# Fitting a helical minibinder to the ISDvu5 transposase

The binder covers a largely hydrophobic surface of the ISDvu5 transposase from Chthoniobacter flavus, formed by an N-terminal helix, a neighbouring strand, an aromatic loop and helices further along the chain. The starting design is a 63-residue minibinder with two helices. All structures and binding effects described here are computed predictions, not measurements.

Target sequence, possibly a single domain: MDAKELFTLALQLTPEWKVSDCQLDQEAHRLTLKLDFVAGSKFCAPGAEHQLLCPVHDTVEKSWRHLNFFQYQTELVARVPRVKTPEGKVVQVEVPWARPGSGFTLMFEAWAMLLCTQMPVLEVGALLGEEDTRLWRLVAHYVEAGAGAAQLDPSAPAADR

Starting binder sequence: DEEYKLIKSLYKQSASQLKEIIKKIKKSKNSKFSKKTVEDLLKIFKKIFKIFKEYIEEEEEKQ

Co-folded model of the target and the binder:
Amino acid sequence: MDAKELFTLALQLTPEWKVSDCQLDQEAHRLTLKLDFVAGSKFCAPGAEHQLLCPVHDTVEKSWRHLNFFQYQTELVARVPRVKTPEGKVVQVEVPWARPGSGFTLMFEAWAMLLCTQMPVLEVGALLGEEDTRLWRLVAHYVEAGAGAAQLDPSAPAADR
Amino acid sequence: DEEYKLIKSLYKQSASQLKEIIKKIKKSKNSKFSKKTVEDLLKIFKKIFKIFKEYIEEEEEKQ
């Protein structure tokens, strides 16, 4: 098993997604995981009430901060499909590893939440190199707003997250 | 292999930190977070560490 296969398994990706490249910069302490979808894959538009699968219209490149392996900062980069709705709108699909509109993966959010069980949010922010206001919004989303931590599980269906 | 050694080192560091967090949770009476919330968070990372542990064991069997 090579590193691309390992990270594909570790990210718990749905079958239409794979890690296509791993770029490790040991001097900068940075890992970049490039994700791509399987050619010919179809996707649902966000918020669709039925299971209409649409072909890819075009793609946009997006990135997310992922779990640090302590001294190694990790970023996910993916070509995210956009699909055309029956109404003719072009919309970006949801990805299995992140909430819509978030710059963090679900796994990064889970790690930040786990640290918050042990230390004040300000200290977690200093440890992770993140602004405390972003972390307070994260805590509010998952704990104070009634969202459950089970919604941080990337293997769960998106509707249950 | 440099890639294998790096992955093993990252796994060992991450697993040690998770183990210390689990110890603190067992000793803590602070209930800012529900028991279910903490257990769900731990399940996520236990699954990830199992995947890395199995990779490391497979690579060491090739020795």

Every mutation is in the binder, and each variant is built on and compared with the running best, initially the starting design.

## 1. Positions 10, 34 and 44

Leu10 to Met, Ser34 to Met and Ile44 to Tyr are evaluated together, and the predicted effect on binding is favorable. Met10 extends leucine's contact with target Phe69 to Phe70 and Tyr72, while Met34 reaches target Leu114, where serine had no stable partner. Position 44 leaves target Leu152 and Asp153 to lie against Leu67 and Met107 and hydrogen-bond to His66. Broader hydrophobic coverage may explain the gain, but the binder also shifts, and no single mutation can be credited. All three are carried forward.

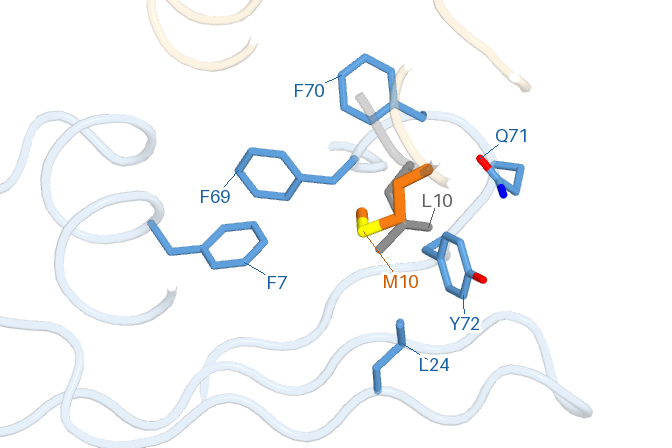
Leu10 to Met near target Phe69, Phe70 and Tyr72, with the old binder overlaid on the new pose (old side chain gray, new orange, target residues blue). Dashes in these pictures mark polar contacts in a single prediction; only those that persist from model to model count as bonds in the text.

## 2. Position 52

The Phe52 to Leu variant's predicted affinity decreases. Phenylalanine bridges target Leu6 and Phe7 to Phe69 and Phe70, whereas leucine holds only the latter pair, and the binder moves. The ring's reach appears necessary to span helix and loop.

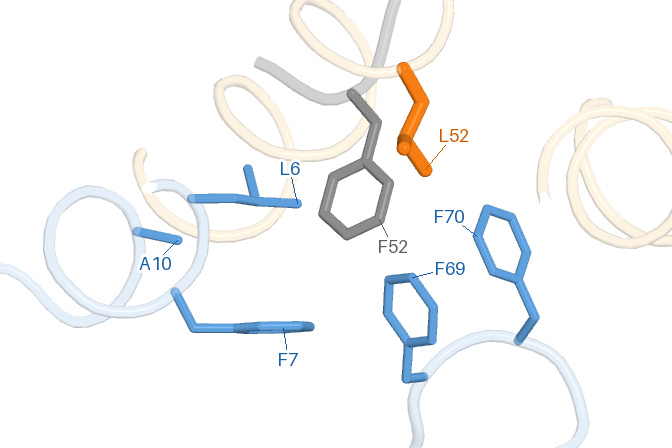
Phe52 to Leu among target Leu6, Phe7, Phe69 and Phe70.

## 3. Positions 13, 14 and 55

Gln13 to Asn, Ser14 to Lys and Tyr55 to His are predicted to make the binder stick far less tightly. Gln13 and Ser14 normally hydrogen-bond to target Gln71, and Tyr55 covers target Met1 and Leu6. Lysine may crowd the loop, but the variant cannot be placed reliably, so the cause is unresolved.

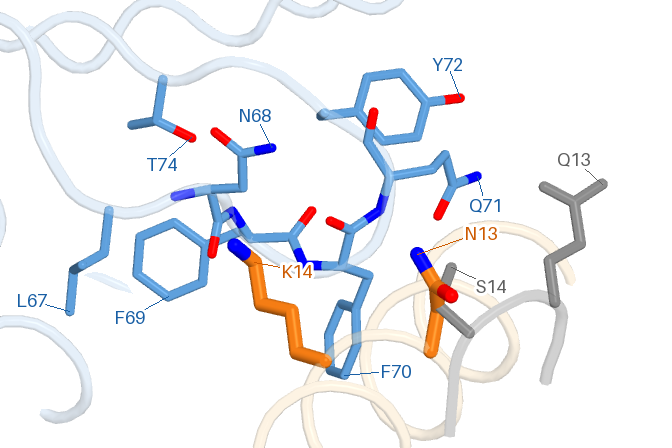
Ser14 to Lys and Gln13 to Asn, overlaid on the earlier pose near target Phe70 and Gln71.

## 4. Positions 9 and 47

For Ser9 to Lys with Lys47 to Phe, the computed verdict on binding is favorable. Position 9 gains a contact with target Gln26, and position 47 trades target Gln12 for Leu9. An aromatic ring against leucine plausibly buries more nonpolar surface, although either mutation could be responsible. Both join the running best.

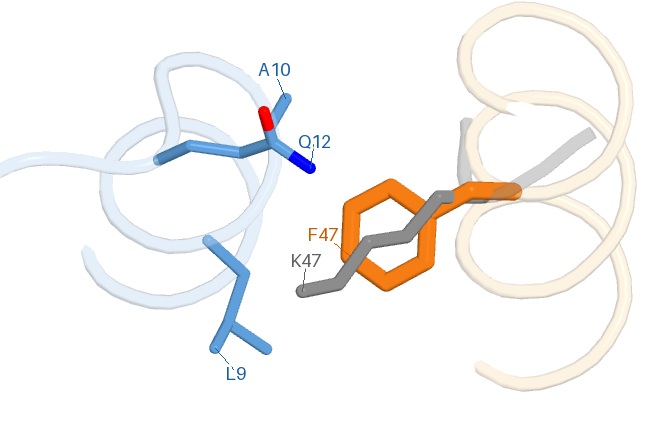
Lys47 to Phe beside target Leu9, Ala10 and Gln12.

## 5. Positions 47 and 52

With Phe47 to Val and Phe52 to Tyr, predicted affinity falls sharply, and no dependable binding mode emerges. Valine may fall short of target Leu9, while tyrosine would bring a polar hydroxyl among target Leu6, Phe7, Phe69 and Phe70.

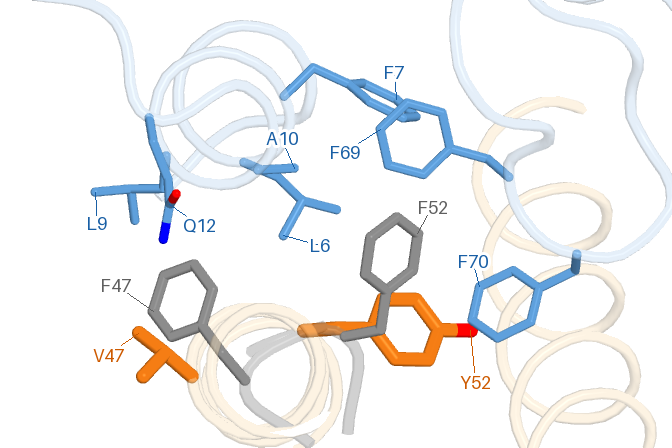
Phe52 to Tyr and Phe47 to Val, overlaid on the earlier pose near target Phe7, Leu9 and Phe69.

## 6. Position 44

Tyr44 to Thr is expected to leave the binder sticking much as before. Threonine keeps target Met107 but loses Gln12, Leu67 and a hydrogen bond to the Ala10 backbone. New contacts from binder Phe47 and Ile48 may compensate. The running best retains tyrosine.

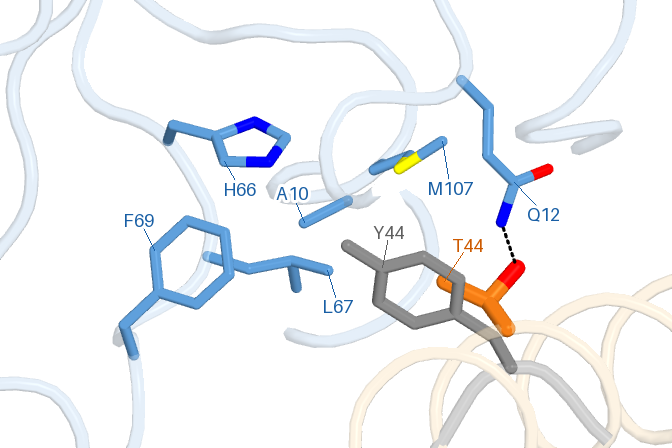
Tyr44 to Thr near target Ala10, Gln12, Leu67 and Met107.

## 7. Position 55

Tyr55 to Phe is assessed for binding, and the prediction is unfavorable. The ring still meets target Met1, Asp2 and Leu6 but loses Ala3, and several contacts with the aromatic loop disappear elsewhere. The hydroxyl may help seat the helix, though no hydrogen bond accounts for this.

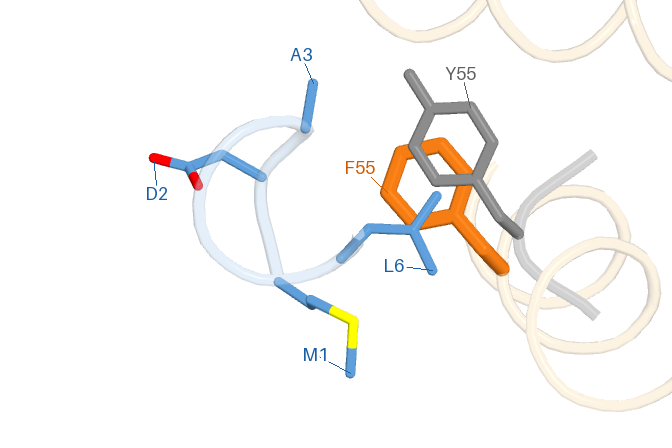
Tyr55 to Phe beside target Met1, Asp2, Ala3 and Leu6.

## 8. Positions 6 and 7

The variant combining Leu6 to Phe and Ile7 to Val has lower modelled affinity. Position 6 keeps target Leu24 and exchanges Gln26 for Phe7, while position 7 keeps target Leu6 but loses Ala3. Added bulk at one site or reduced reach at the other could unsettle the first helix.

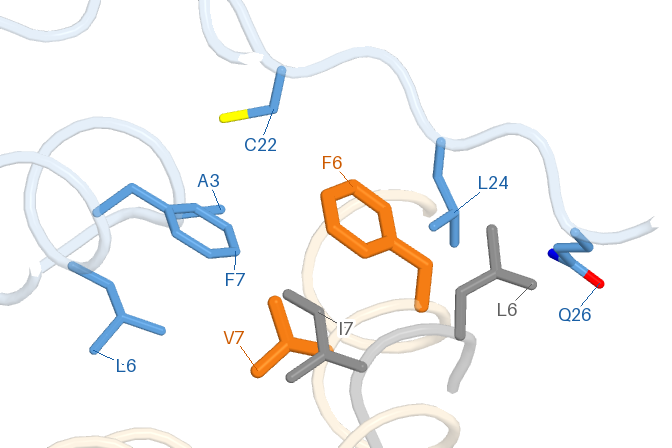
Leu6 to Phe and Ile7 to Val near target Ala3, Leu6, Phe7 and Leu24.

## 9. Position 30

After Asn30 to Gln, the binder is predicted to hold about as tightly as before. This loop position loses its hydrogen bond to target Gln118, which suggests that the bond contributes little. Asparagine stays.

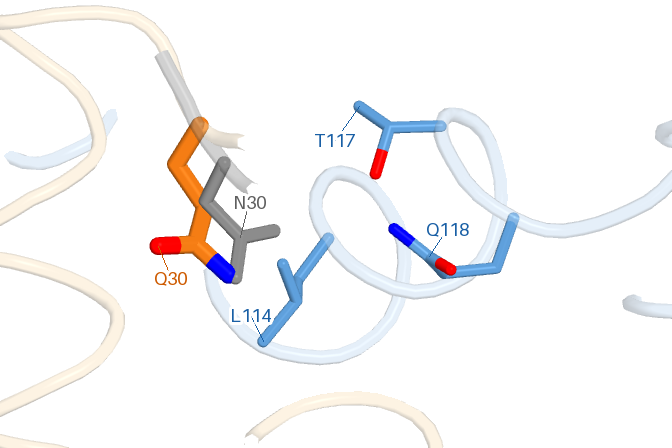
Asn30 to Gln near target Leu114, Thr117 and Gln118.

## 10. Positions 48, 49 and 52

Ile48 to Met, Phe49 to Tyr and Phe52 to Leu together have an unfavorable computed effect on binding. Position 48 moves from target Ala10 to Phe69 and Phe70, position 49 loses target Phe70, and Leu52 retains only Phe70 of four target partners. The binder sits differently, perhaps because its hold on the target's N-terminal helix is reduced.

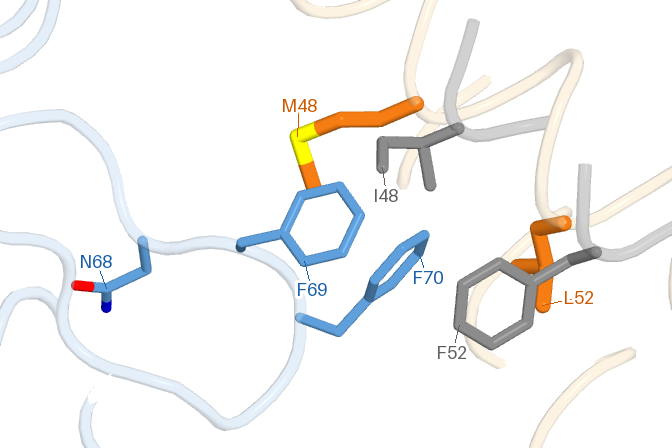
Phe52 to Leu and Ile48 to Met near target Phe69 and Phe70, with the old binder overlaid on the new pose.

## 11. Positions 6, 14 and 62

With Leu6 to Tyr, Ser14 to Ala and Lys62 to Phe, predicted affinity drops steeply. In the running best, Leu6 meets target Leu24 and Gln26, Ser14 hydrogen-bonds to target Gln71, and Lys62 grazes target Met1. Alanine lacks serine's hydroxyl, but without a trustworthy model of the complex, the loss cannot be assigned to any one mutation.

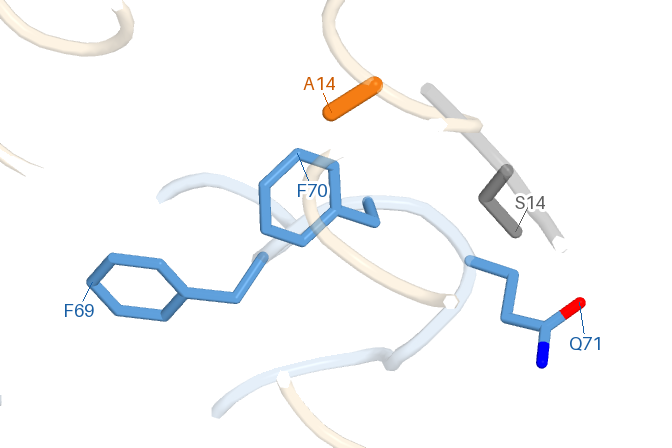
Ser14 to Ala, overlaid on the earlier pose beside target Phe69, Phe70 and Gln71.

## 12. Position 48

Ile48 to Met alone is expected to loosen the binder's grip. The side chain leaves target Ala10 for Phe69. Compact, branched isoleucine may fit this space better than the longer, flexible methionine.

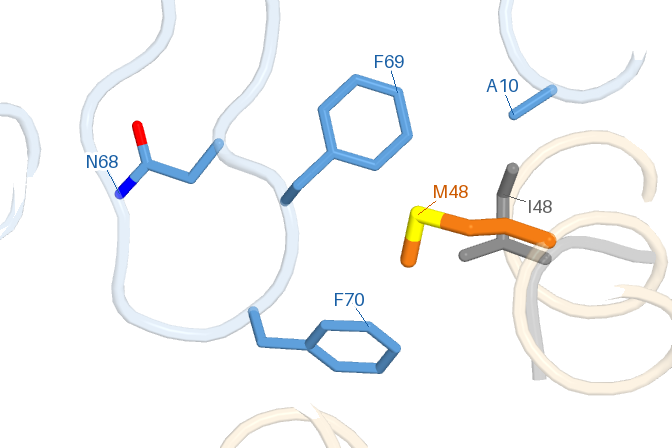
Ile48 to Met near target Ala10, Phe69 and Phe70.

## 13. Positions 14, 52 and 55

For Ser14 to Leu, Phe52 to Ile and Tyr55 to Lys, the binding prediction is strongly unfavorable. The variant adds bulk beside target Phe70 and Gln71 and removes two rings that cover target Leu6. Any of these changes might contribute, but its placement is too uncertain to tell.

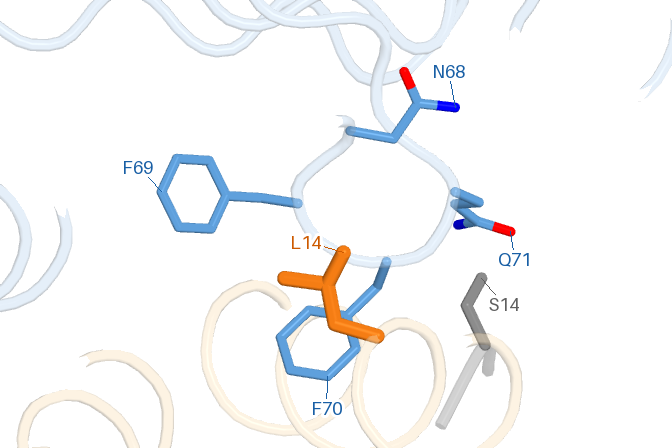
Ser14 to Leu, overlaid on the earlier pose beside target Phe70 and Gln71.

## 14. Positions 3, 10 and 45

The variant carrying Glu3 to Ala, Met10 to Asp and Phe45 to Tyr has much lower computed affinity and no reliable docked arrangement. Beforehand, Glu3 touches target Ala3, Met10 lies among target Leu24, Phe70 and Tyr72, and Phe45 rests on target Trp111. Burying a charged aspartate in methionine's nonpolar site is a plausible cost, though it is not tested alone.

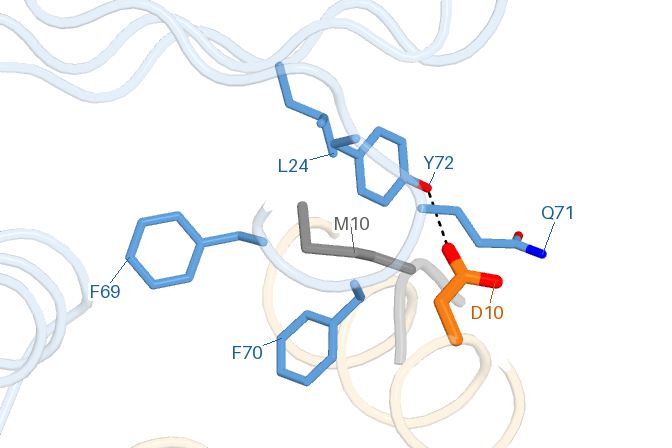
Met10 to Asp near target Leu24, Phe70 and Tyr72.

## 15. Position 14

Ser14 to Gly is predicted to make the binder stick far more tightly. Serine hydrogen-bonds to the side chain and backbone of target Gln71, whereas glycine only brushes that residue and Phe70. Meanwhile, binder Ile7 gains target Phe7, and binder Leu18 gains target Phe70. Removing the side chain probably lets the helix settle against the loop, outweighing the lost hydrogen bonds. The earlier alanine, lysine and leucine would all still occupy that space. Glycine is carried forward.

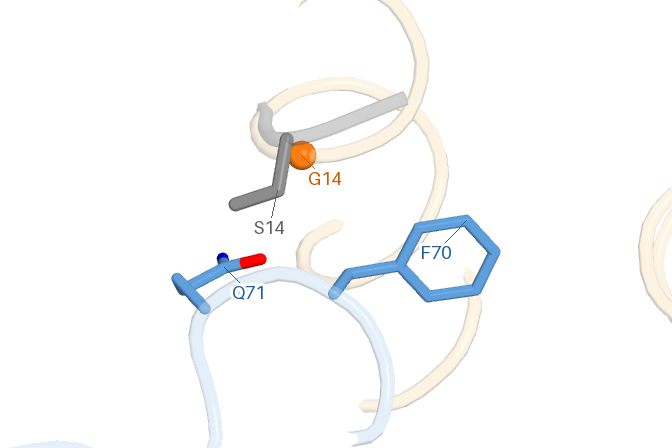
Ser14 to Gly beside target Phe70 and Gln71.

## 16. Positions 11, 24 and 48

Tyr11 to Phe, Lys24 to Phe and Ile48 to Thr are evaluated jointly, and the predicted effect is neutral. Position 11 keeps target Phe70, Phe24 newly reaches target Trp111, Leu115 and Gln118, and position 48 swaps target Ala10 for Phe69. Losses elsewhere, including binder Ile7 against target Phe7, may offset the gains. The running best is unchanged.

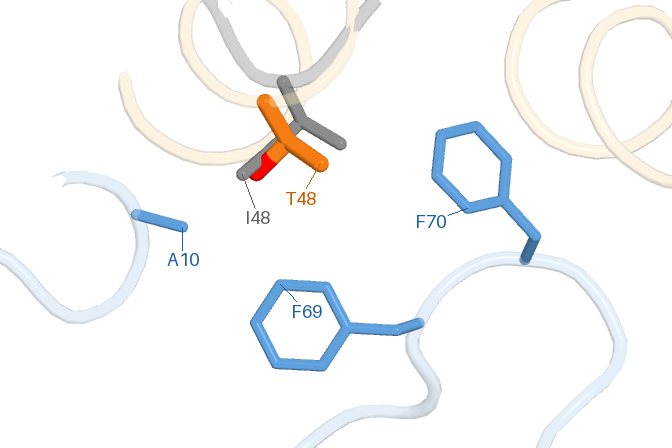
Ile48 to Thr near target Ala10, Phe69 and Phe70.

## 17. Position 6

The Leu6 to Ala variant's predicted affinity is maintained. Alanine keeps target Gln26 and loses Leu24, so that contact appears dispensable here. The mutation is not adopted.

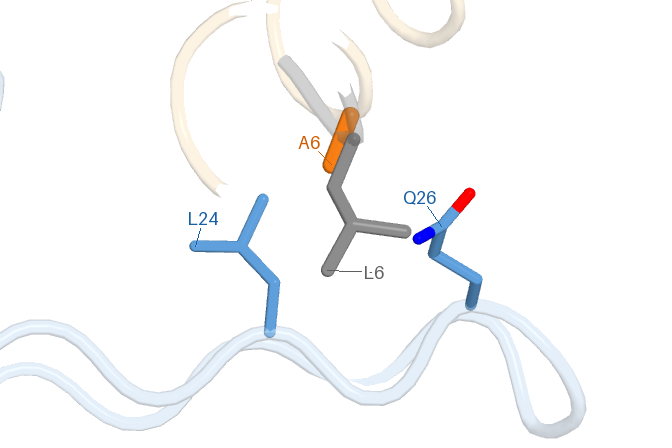
Leu6 to Ala beside target Leu24 and Gln26.

## What the target asks of a binder

The overall best is variant 15, predicted to bind far better than the starting design. It carries Ser9 to Lys, Leu10 to Met, Ser14 to Gly, Ser34 to Met, Ile44 to Tyr and Lys47 to Phe.

Final binder sequence: DEEYKLIKKMYKQGASQLKEIIKKIKKSKNSKFMKKTVEDLLKYFKFIFKIFKEYIEEEEEKQ

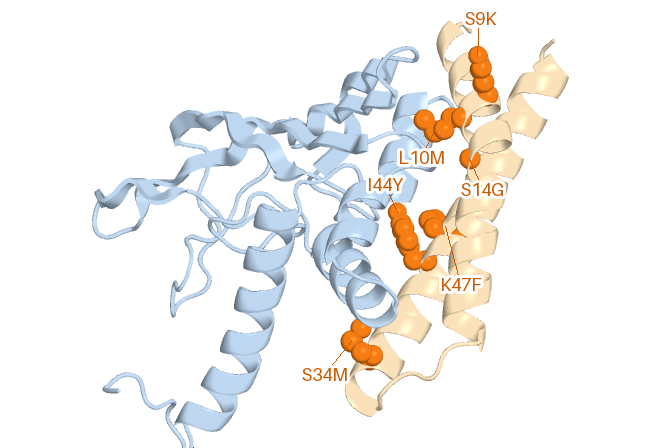
The final complex, with the target pale blue, the binder pale orange and side chains that differ from the start as orange spheres.

The predictions favor a hydrophobic enclosure around target Phe70, built from binder Met10, Tyr11, Ala15, Leu18, Ile48, Phe49 and Phe52, with glycine at position 14 apparently leaving room for the loop. Against the target's N-terminal helix, which binder Ile7, Phe47 and Ile51 also cover, single mutations support isoleucine at 48, phenylalanine at 52 and tyrosine at 55. Nonpolar side chains at binder positions 21, 25, 34, 38, 41 and 45 cover the patch around target Trp111 and Leu114.

Binder positions 6, 30 and 44 appear more forgiving, accepting alanine, glutamine and threonine respectively. The predictions argue against leucine at 52, methionine at 48 and removal of the hydroxyl at 55. More tentatively, since the evidence comes from combined mutations, they disfavor bulk at 6 or 14, charge at 10 and a hydroxyl at 52.